Interviewer: Let's begin with the two chains. The target is a head-tail connector protein from Alphaproteobacteria, possibly a single domain of it. Its sequence is: MMQVSVITPPEPIVTWEQARAHLRLDDGDEQQAYVEDLVAVATAWLDGPGGWLGRALGEQTLEAVFPVCGEPAARGYPFPPFLSVVSDVPAVDGATTTVRWRAGYEAGKVPAPVRHAILLMVSHLFNNRDAVTTTAAQPAQLPLGVEALLSPYRVWSV
The binder is a 68-residue minibinder, and this is the starting design, our first baseline: VSALYYLNRMLQSFLEAYTPLYRYYRRRASDGGDDDDDDRRIAADLRRFLSGLIREVNALNDEIIEAQ

This is the structural model for those sequences.
């Protein structure tokens, strides 16, 4: 089991404009800060290490320790999609190396079902505000339509 | 509604139920308890089984995504 750390946080993947259009709110609506918090919550349920999908969604920098054996280009980086290596610093023992890499979807490349699922979760939380105030890191259960949209994008590992 | 979609949903539900069980036995085996040989064998069997399911799920996911 590889331990993966987030070094730079993910770029946003759902904008206020997209969220307000989905919720049918005007530009400049007084609830903007609240809706942006809901977007952050819903996105965090899915994105990156600890997220439901097992993917990096917003562009972010991840770090893990890898064994030195094996070709760097053939190294399996968790949390696809892989973008590029940032650094590769071998340990003094020569057995391992600490690698930082960019992961996530480039701007405009987030799959539409993923973006729509985030918007559905935001709408659900917006219309059911009691659930927002009692939720820790993740909701007790994803809405049924959301899981159906997301299942083909889920990455499993053991 | 595609049969592949339903099969994919079923297999992923199974992965959700059984990956915690694998992690439990793997952790028990690494802790060096009284039955660590049995725990190691159970963890190895679960890993083999789950890895096979993951390969099938990945293939089905690719097919579903391509059909979209």
């Amino acid at each position: 089991m590889m331990q993966v750390s987030v070094i730079t946080p993910p770029e946003p993947i759902v904008t206020w404009e997209q969220a307000r259009a989905h919720l049918r709110l005007d530009d400049g609506d007084e609830q903007q800060a609240y809706v942006e918090d809901l977007v952050a919550v819903a996105t965090a349920w899915l994105d990156g290490p600890g997220g439901w999908l097992g993917r990096a969604l917003g562009e972010q920098t991840l770090e893990a320790v890898f064994p030195v054996c094996g070709e760097p280009a053939a190294r399996g980086y968790p949390f696809p999609p892989f973008l590029s290596v940032v650094s590769d610093v071998p340990a003094v023992d020569g057995a391992t190396t600490t690698v930082r890499w960019r992961a996530g979807y480039e701007a405009g490349k987030v799959p539409a079902p993923v973006r729509h699922a985030i918007l559905l979760m935001v709408s659900h939380l917006f219309n059911n505000r009691d659930a927002v105030t009692t939720t820790a890191a993740q909701p007790a259960q994803l809405p049924l339509g959301v899981e159906a949209l997301l299942s083909p994008y889920r990455v499993w590992s053991v | 509604v595609s049969a592949l979609y339903y099969l994919n949903r079923m297999l992923q539900s199974f992965l959700e139920a059984y990956t915690p069980l694998y992690r439990y036995y793997r952790r028990r085996a690494s802790d060096g308890g009284d039955d660590d040989d049995d725990d190691r064998r159970i963890a190895a069997d679960l890993r083999r089984f789950l890895s096979g399911l993951i390969r099938e799920v990945n293939a089905l996911n690719d097919e579903i995504i391509e059909a979209q």

Interviewer: Where on the target does it sit?

Designer: On the target's C-terminal end. Glu147, Ala148, Ser151, Pro152 and Tyr153 lie in helices, while Met1, Arg154, Val155, Trp156, Ser157 and Val158 lie in loops. The binder presents two helices: helix 1 carries residues such as Leu15 and Glu16, and helix 2 carries Ile54, Asn61 and Ile65. Every structure and binding effect we discuss is a computed estimate, and only experiments could confirm it.

Interviewer: Trial 1 is Leu15→Ile, on helix 1. I'd welcome your opinion on whether it pushes the affinity of the binder up or down.

Designer: Down, by a plain margin, in the predictions, so the baseline stays. Leu15 packs against the target's Trp156, and Ile15 still does. What disappears is next door: the binder's Glu16 loses its salt bridge with the target's Arg154. That lost charge pairing may be part of the cost.

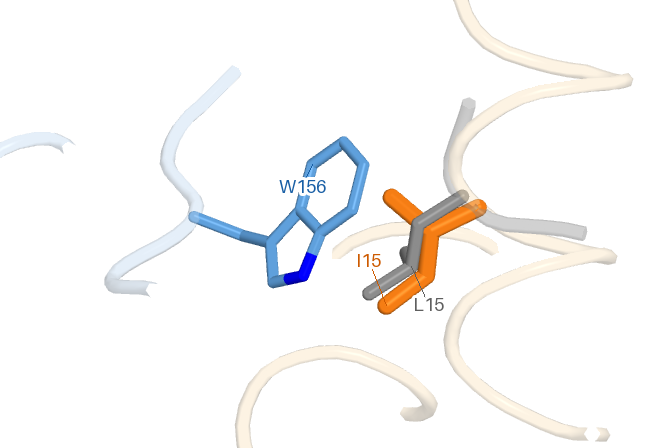
Leu15→Ile beside the target's Trp156, with the old side chain in gray, the new one in orange and the target's residue in blue. Throughout, dashed lines are the polar contacts of just the one model drawn; a bond that most other predictions lack is treated as absent in the text.

Interviewer: Trial 2 changes three helix 2 positions together: Ile54→Val/Val57→Leu/Ile65→Val. Would that tighten or loosen the grip on the target?

Designer: Loosen it, by a large predicted margin, and the baseline is unchanged. Val54 keeps Ile54's packing on Trp156, Ser157 and Val158, and Val65 keeps Ile65's on Pro152 and Tyr153. Leu57 now packs on Trp156, which Val57 hardly reached. Meanwhile the binder's Gln12 loses its packing on Ser151 and its hydrogen bonds to that residue's backbone and to Trp156. It makes a different hydrogen bond to Ser151, as does Asn8. The larger Leu57 may disturb Gln12's arrangement, but three edits together can't settle that.

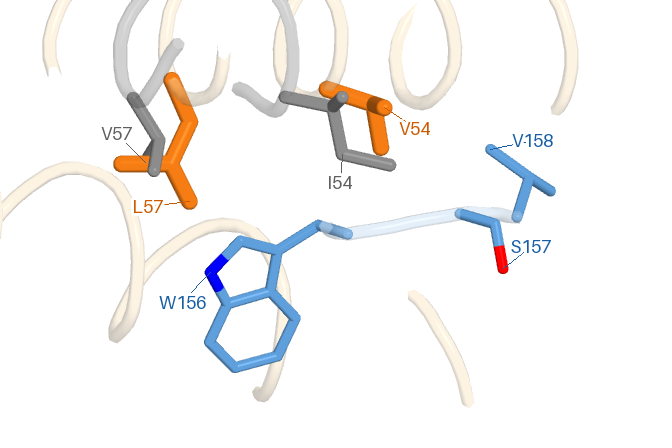
Ile54→Val and Val57→Leu near the target's Trp156, Ser157 and Val158.

Interviewer: Trial 3 makes only one of those edits, Val57→Leu. Does this variant retain less affinity for the target than the baseline?

Designer: Yes, far less, by prediction, so the baseline holds. Leu57 again gains packing on Trp156, and Gln12 again loses its packing on Ser151 and the same two hydrogen bonds. Asn8 gains one to Ser151, and Glu16 comes close to the target's Glu147, a like charge. So Leu57 alone is enough for a large predicted loss. The added bulk probably costs more than its new contact returns.

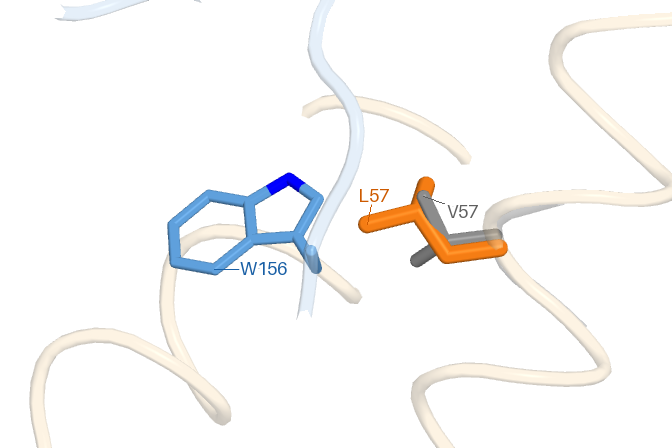
Val57→Leu beside the target's Trp156.

Interviewer: Trial 4 turns to Gln12 itself, on helix 1, with Gln12→Asn. Does the affinity go up or down, in your opinion?

Designer: Down, plainly, according to the predictions, and the baseline remains. Gln12 packs on Ser151 and Trp156, and hydrogen-bonds to Trp156 and to the backbone of Ser151. Asn12 keeps both contacts with Trp156 but neither with Ser151, although the binder's Asn8 picks up a hydrogen bond there. Asn is shorter yet still polar, so it may lose Gln's reach without suiting the Trp156 surface any better.

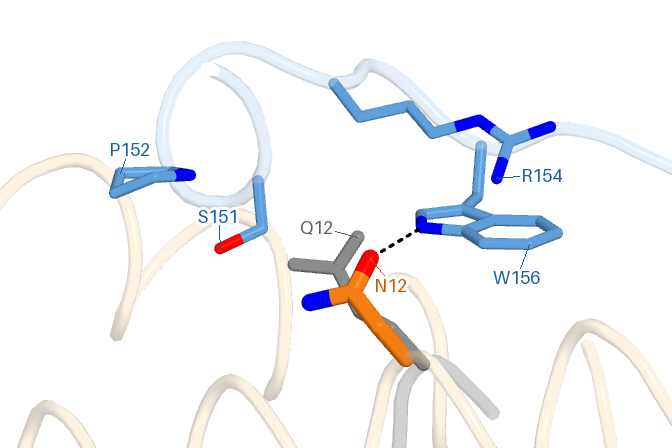
Gln12→Asn near the target's Ser151, Pro152, Arg154 and Trp156.

Interviewer: In trial 5, Ile54→Arg puts a long, charged side chain on helix 2. Would it tighten or loosen the grip?

Designer: Loosen it, and the predicted loss is large. The baseline stays. Ile54 packs on Trp156, Ser157 and Val158; with Arg54 the model no longer settles on a reliable binding arrangement, so there are no new contacts to interpret. The likely problem is a positive charge placed where a nonpolar side chain had been packing.

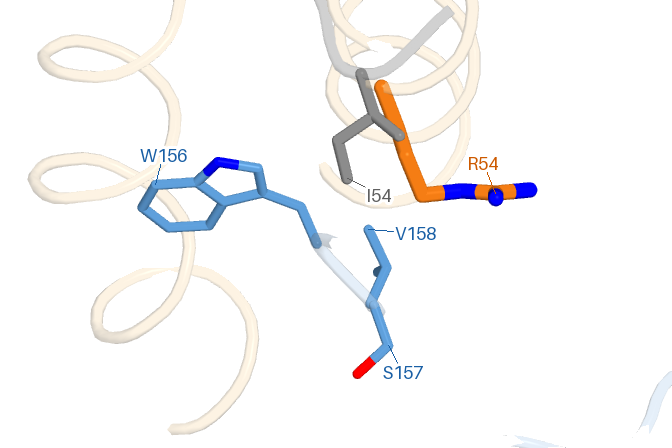
Ile54→Arg near the target's Trp156, Ser157 and Val158.

Interviewer: Trial 6 is Glu16→Leu, which removes the charge facing Arg154. Does the variant retain less affinity than the baseline?

Designer: Yes, much less, in the modelled ranking, so the baseline is kept. Glu16 forms a salt bridge with the target's Arg154 and packs on Trp156. Leu16 cannot make the first and only grazes Trp156. Farther along helix 1, the binder's Tyr22 also loses its packing on Val158. Losing the charge pairing and the Trp156 packing together is a reasonable explanation.

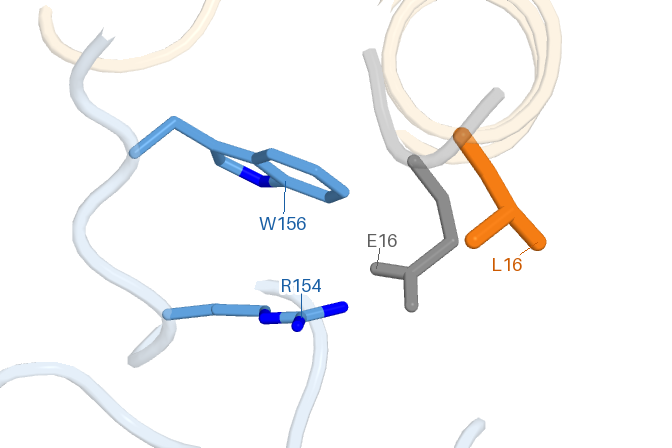
Glu16→Leu near the target's Arg154 and Trp156.

Interviewer: Trial 7 combines Leu15→Met on helix 1 with Arg47→Phe and Ile54→Asn on helix 2. Up or down?

Designer: Down, to a plain degree, in the predictions. The baseline does not move. Met15 still packs on Trp156, and Phe47 packs on Val158, which Arg47 hardly touched. Asn54 exchanges Ile54's packing on Trp156, Ser157 and Val158 for a hydrogen bond to the backbone of Trp156. Glu16 also comes near Glu147, a like charge. Polar Asn54 is a plausible weak point, though the trial can't separate the three edits.

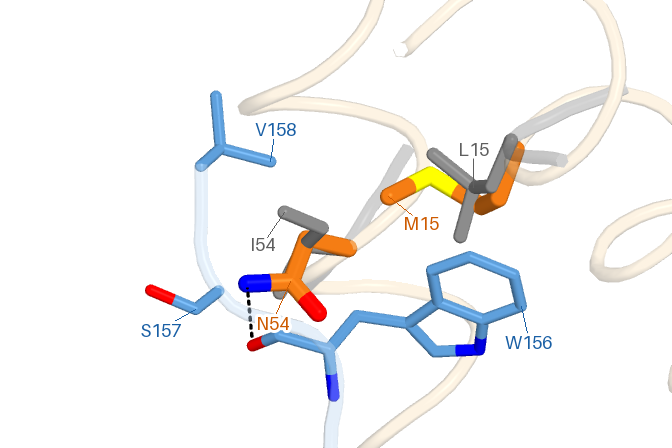
Leu15→Met and Ile54→Asn near the target's Trp156, Ser157 and Val158.

Interviewer: Trial 8 is Ile65→Phe, an aromatic side chain near the end of helix 2. Tighter or looser?

Designer: Looser, by a plain predicted margin, and the baseline stands. Ile65 packs on Pro152 and Tyr153. Phe65 keeps Tyr153, leaves Pro152, and reaches the target's Arg55, Tyr105 and Pro111. The binder's Asn58 adds packing on Val155 and Trp156, and Asp62 forms a salt bridge with Arg55. By contacts alone this looks richer, so they don't explain the result.

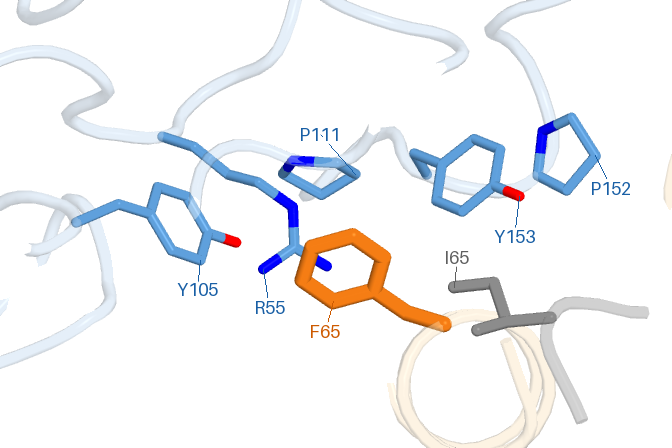
Ile65→Phe near the target's Arg55, Tyr105, Pro111, Pro152 and Tyr153.

Interviewer: Trial 9 has three helix 1 edits: Asn8→Met/Phe14→Ile/Tyr22→Phe. Does this variant hold less affinity than the baseline?

Designer: No, it is predicted to hold more, by a plain margin, and it becomes the new baseline with all three edits. Asn8 made only slight contact with Ser151, whereas Met8 packs on Ser151 and Pro152. Position 14 has no steady target contact before or after. Phe22 keeps Tyr22's packing on Val158, and the binder's Arg9 gains a hydrogen bond to Ser151. Met8's larger nonpolar surface may help, but the gain belongs to the set.

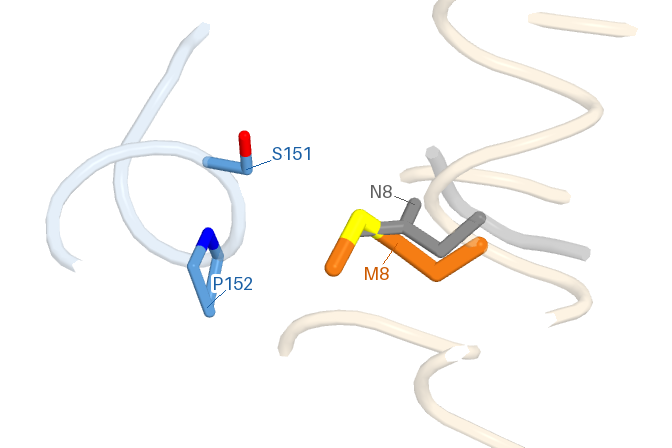
Asn8→Met near the target's Ser151 and Pro152.

Interviewer: From that baseline, trial 10 makes Phe22→Leu/Asn61→Asp/Ile65→Trp. Where does the affinity go, up or down?

Designer: Down, a long way, in the predictions, so the trial 9 design remains the baseline. There, Phe22 packs on Val158, Asn61 packs on Pro152 and hydrogen-bonds to its backbone, and Ile65 packs on Pro152 and Tyr153. The variant has no dependable modelled arrangement, so none of these contacts can be traced. Asp61's new charge and Trp65's bulk are both suspects, and nothing here separates them from Leu22.

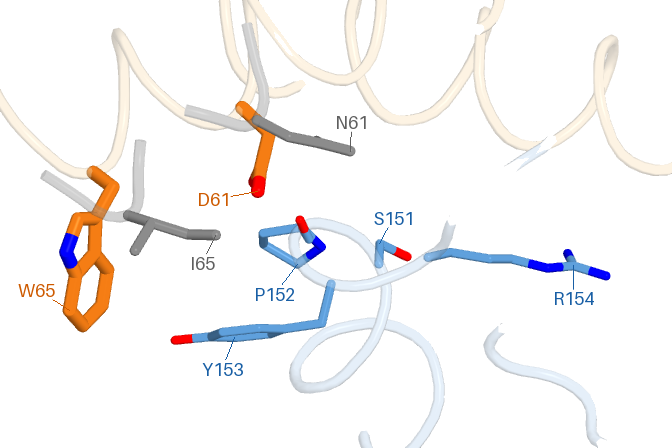
Asn61→Asp and Ile65→Trp, laid onto the earlier design's pose, near the target's Ser151, Pro152, Tyr153 and Arg154.

Interviewer: Trial 11 is Leu15→Ile/Leu50→Asp/Gln68→Glu, spread over helix 1, helix 2 and the final loop. Would it tighten or loosen the grip?

Designer: Loosen it severely, the model expects, and the baseline is retained. Leu15 packs on Trp156, Leu50 packs on Val158, and Gln68 hydrogen-bonds to Tyr153. Again the modelled complex is too uncertain to show what replaces them. A negative charge at position 50, where Leu had packed on nonpolar Val158, is a likely contributor, but the edits came together.

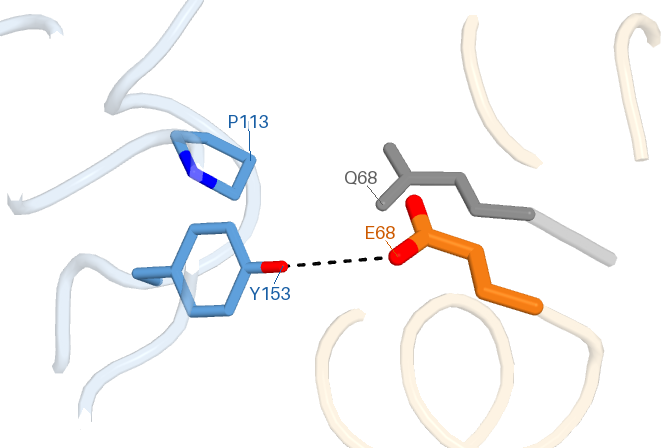
Gln68→Glu near the target's Pro113 and Tyr153.

Interviewer: Trial 12 brings back Val57→Leu, now on the trial 9 baseline. Does it retain less affinity this time?

Designer: Yes, far less again, by prediction, and the baseline is unchanged. Val57 has no steady contact here; Leu57 packs on Trp156, and Asn58 gains a hydrogen bond to the backbone of Trp156. As before, Gln12 loses its packing on Ser151 and its hydrogen bonds to that backbone and to Trp156. The same edit fails in two settings, which fits the idea that extra bulk is poorly tolerated here.

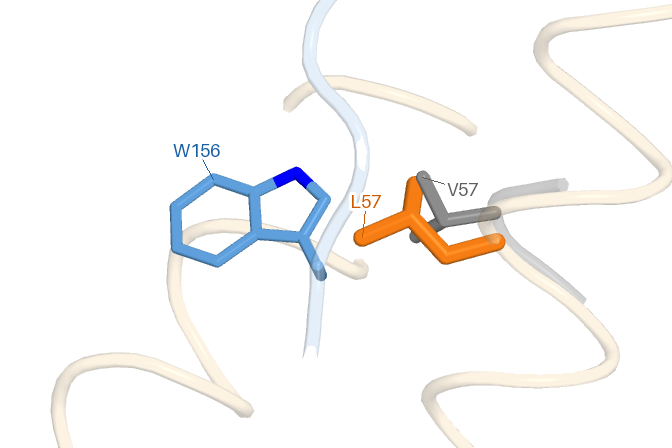
Val57→Leu beside the target's Trp156, in the trial 9 design.

Interviewer: Trial 13 shortens three side chains: Gln12→Ala/Ile54→Val/Ile65→Val. What is your opinion, up or down?

Designer: Up, plainly, in the predictions, and all three edits pass into the new baseline. Ala12 keeps packing on Trp156 but gives up Gln12's hydrogen bonds and its contact with Ser151. Val54 and Val65 keep the contacts of the Ile residues they replace. Val57 now packs on Trp156, Arg9 trades its hydrogen bond to Ser151 for packing, and Glu16 sits close to Glu147. Smaller nonpolar side chains may fit more easily here, though credit can't be divided. At least in this combination, Gln12's polar contacts are dispensable.

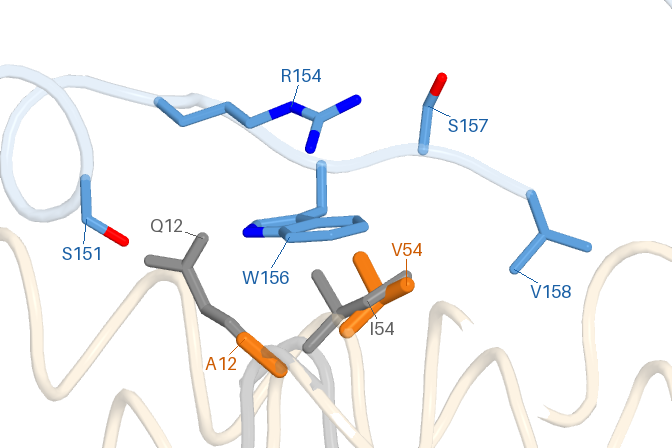
Gln12→Ala and Ile54→Val near the target's Ser151, Arg154, Trp156, Ser157 and Val158.

Interviewer: Trial 14 returns to position 16 with Glu16→Val. Would that tighten or loosen the grip on the target?

Designer: Neither, as far as the predictions can tell, so the baseline stays as it is. Glu16 has a salt bridge with Arg154, a like charge nearby in Glu147, and packing on Trp156. Val16 keeps only the packing. Losing a favorable pairing and an unfavorable proximity may roughly cancel. Unlike Leu16 in trial 6, Val16 still packs on Trp156, although the two were tried on different baselines.

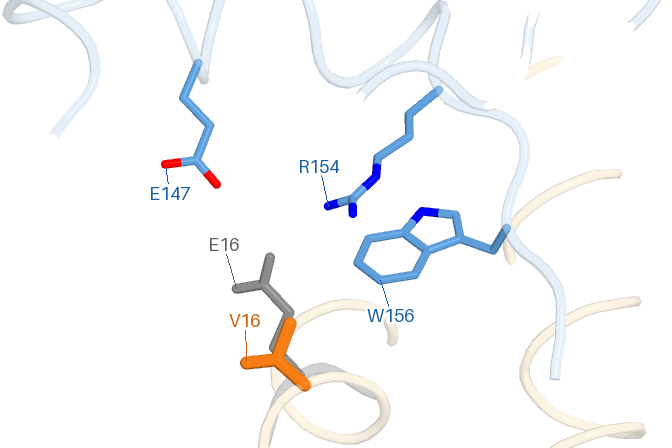
Glu16→Val near the target's Glu147, Arg154 and Trp156.

Interviewer: Trial 15 is Thr19→Ile, a single edit on helix 1. Does the variant retain less affinity than the baseline?

Designer: No, it is predicted to retain more, by a plain margin, and Ile19 joins the baseline. Thr19 has no steady contact with the target at this stage, while Ile19 packs on both Trp156 and Val158. A larger, fully nonpolar side chain probably suits this surface better. As the only edit, it takes the credit.

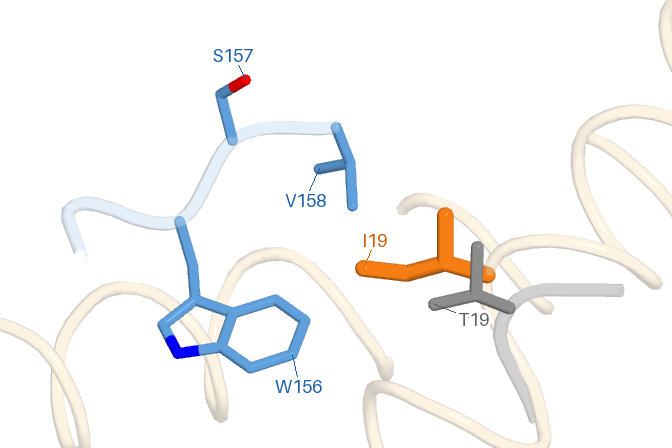
Thr19→Ile near the target's Trp156, Ser157 and Val158.

Interviewer: Trial 16 is Met8→Ile/Glu16→Lys/Val54→Ile. Up or down from there?

Designer: Down, and far down, in the predictions. The baseline is still the trial 15 design. Ile8 loses Met8's packing on Ser151 and Pro152. Lys16 forms a salt bridge with Glu147 instead of Arg154 and still packs on Trp156, while Ile54 matches Val54's contacts. Tyr5 also loses Pro152, and Asn58 loses its packing on Trp156. Reversing the charge near Arg154 may hurt, as may losing Met8, but the trial can't rank them.

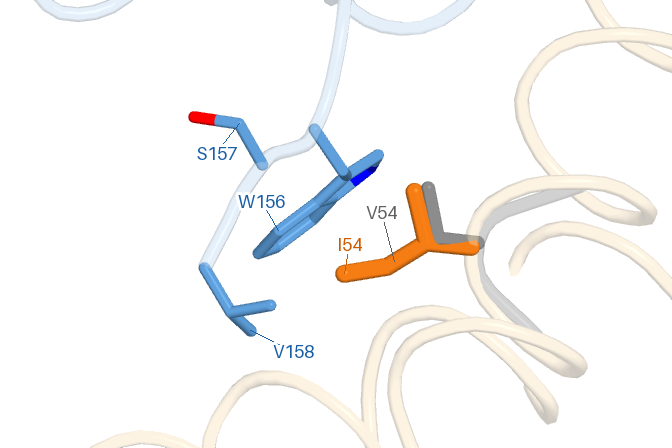
Val54→Ile near the target's Trp156, Ser157 and Val158.

Interviewer: Trial 17 puts three edits on helix 2: Leu50→Arg/Asn61→Leu/Val65→Met. Tighter or looser?

Designer: Looser by a wide margin, the model expects, so the baseline survives. Leu50 packs on Val158; Asn61 packs on Pro152 and hydrogen-bonds to the backbones of Ser151 and Arg154; Val65 packs on Pro152 and Tyr153. No trustworthy arrangement emerges for the variant. Charged Arg50 replacing a nonpolar contact, and Leu61 being unable to hydrogen-bond through its side chain, are both plausible causes.

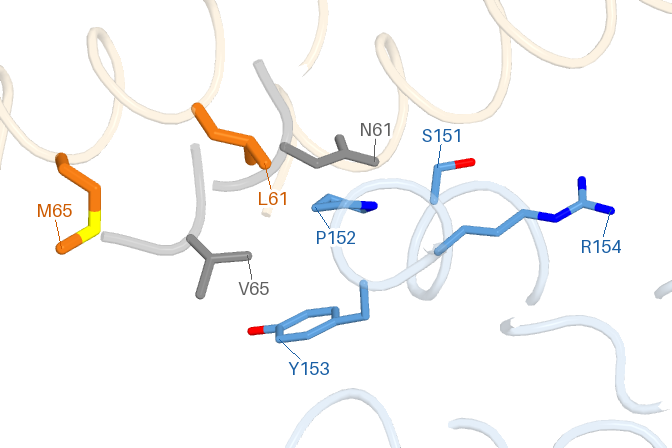
Asn61→Leu and Val65→Met, laid onto the earlier design's pose, near the target's Ser151, Pro152, Tyr153 and Arg154.

Interviewer: And trial 18, Met8→Gly/Ile19→Val/Gln68→Glu: does it retain less affinity than the baseline?

Designer: Yes, plainly less, in the predictions, and the baseline is not replaced. Gly8 has no side chain to pack on Ser151 and Pro152. Val19 still packs on Trp156 and Val158, and Glu68 keeps the hydrogen bond to Tyr153. Elsewhere, Ala12 and Val57 lose their packing on Trp156, and Val54 loses Ser157. The missing Met8 side chain is the clearest direct loss, though not an isolated cause.

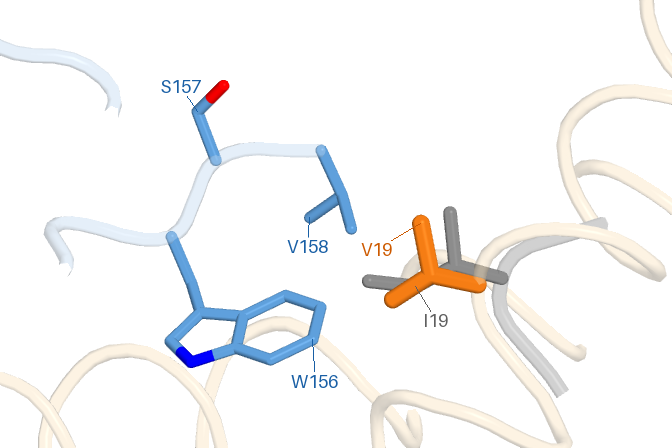
Ile19→Val near the target's Trp156, Ser157 and Val158.

Interviewer: Which design stands as the overall best?

Designer: The trial 15 design, predicted to bind far better than the start. It carries Asn8→Met/Gln12→Ala/Phe14→Ile/Thr19→Ile/Tyr22→Phe/Ile54→Val/Ile65→Val. Its sequence is: VSALYYLMRMLASILEAYIPLFRYYRRRASDGGDDDDDDRRIAADLRRFLSGLVREVNALNDEIVEAQ

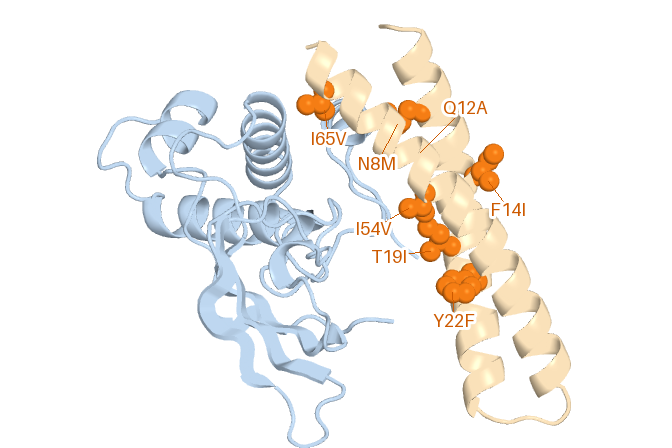
The whole final complex, with the target in pale blue, the binder in pale orange and the side chains that differ from the start as orange spheres.

Interviewer: So what does this target want from a binder?

Designer: The predictions favor a nonpolar surface around the target's Trp156 and Val158, framed by a few polar contacts. On helix 1, Ile19 is the clearest gain. Leu15 suits Trp156 better than Ile did when tested alone, and Phe22 serves Val158. Ala12 works within its set, while Asn12 does not help. Met8 covers Ser151 and Pro152, and both sets that replaced it lost ground.

On helix 2, position 54 wants a modest nonpolar side chain: Val sits in the best design, and Arg alone is strongly disfavored. Position 57 should stay Val, since Leu fares badly both times it is tried alone. Leu50 faces Val158, and both sets that put a charge there fare far worse. At 65, Val or Ile looks safer than Phe, with Trp and Met in doubt because they were tried only in sets. Asn61 is worth keeping for its hydrogen bonds to the target's backbone, though its replacements were never isolated.

Position 16 is subtler. Glu can pair with Arg154, and Val performs about as well in a later baseline, but Leu is much worse; Lys appeared only in a losing set. The broad caution is to avoid charge against the nonpolar patch and extra bulk at 57, and not to assume that more contacts mean tighter predicted binding.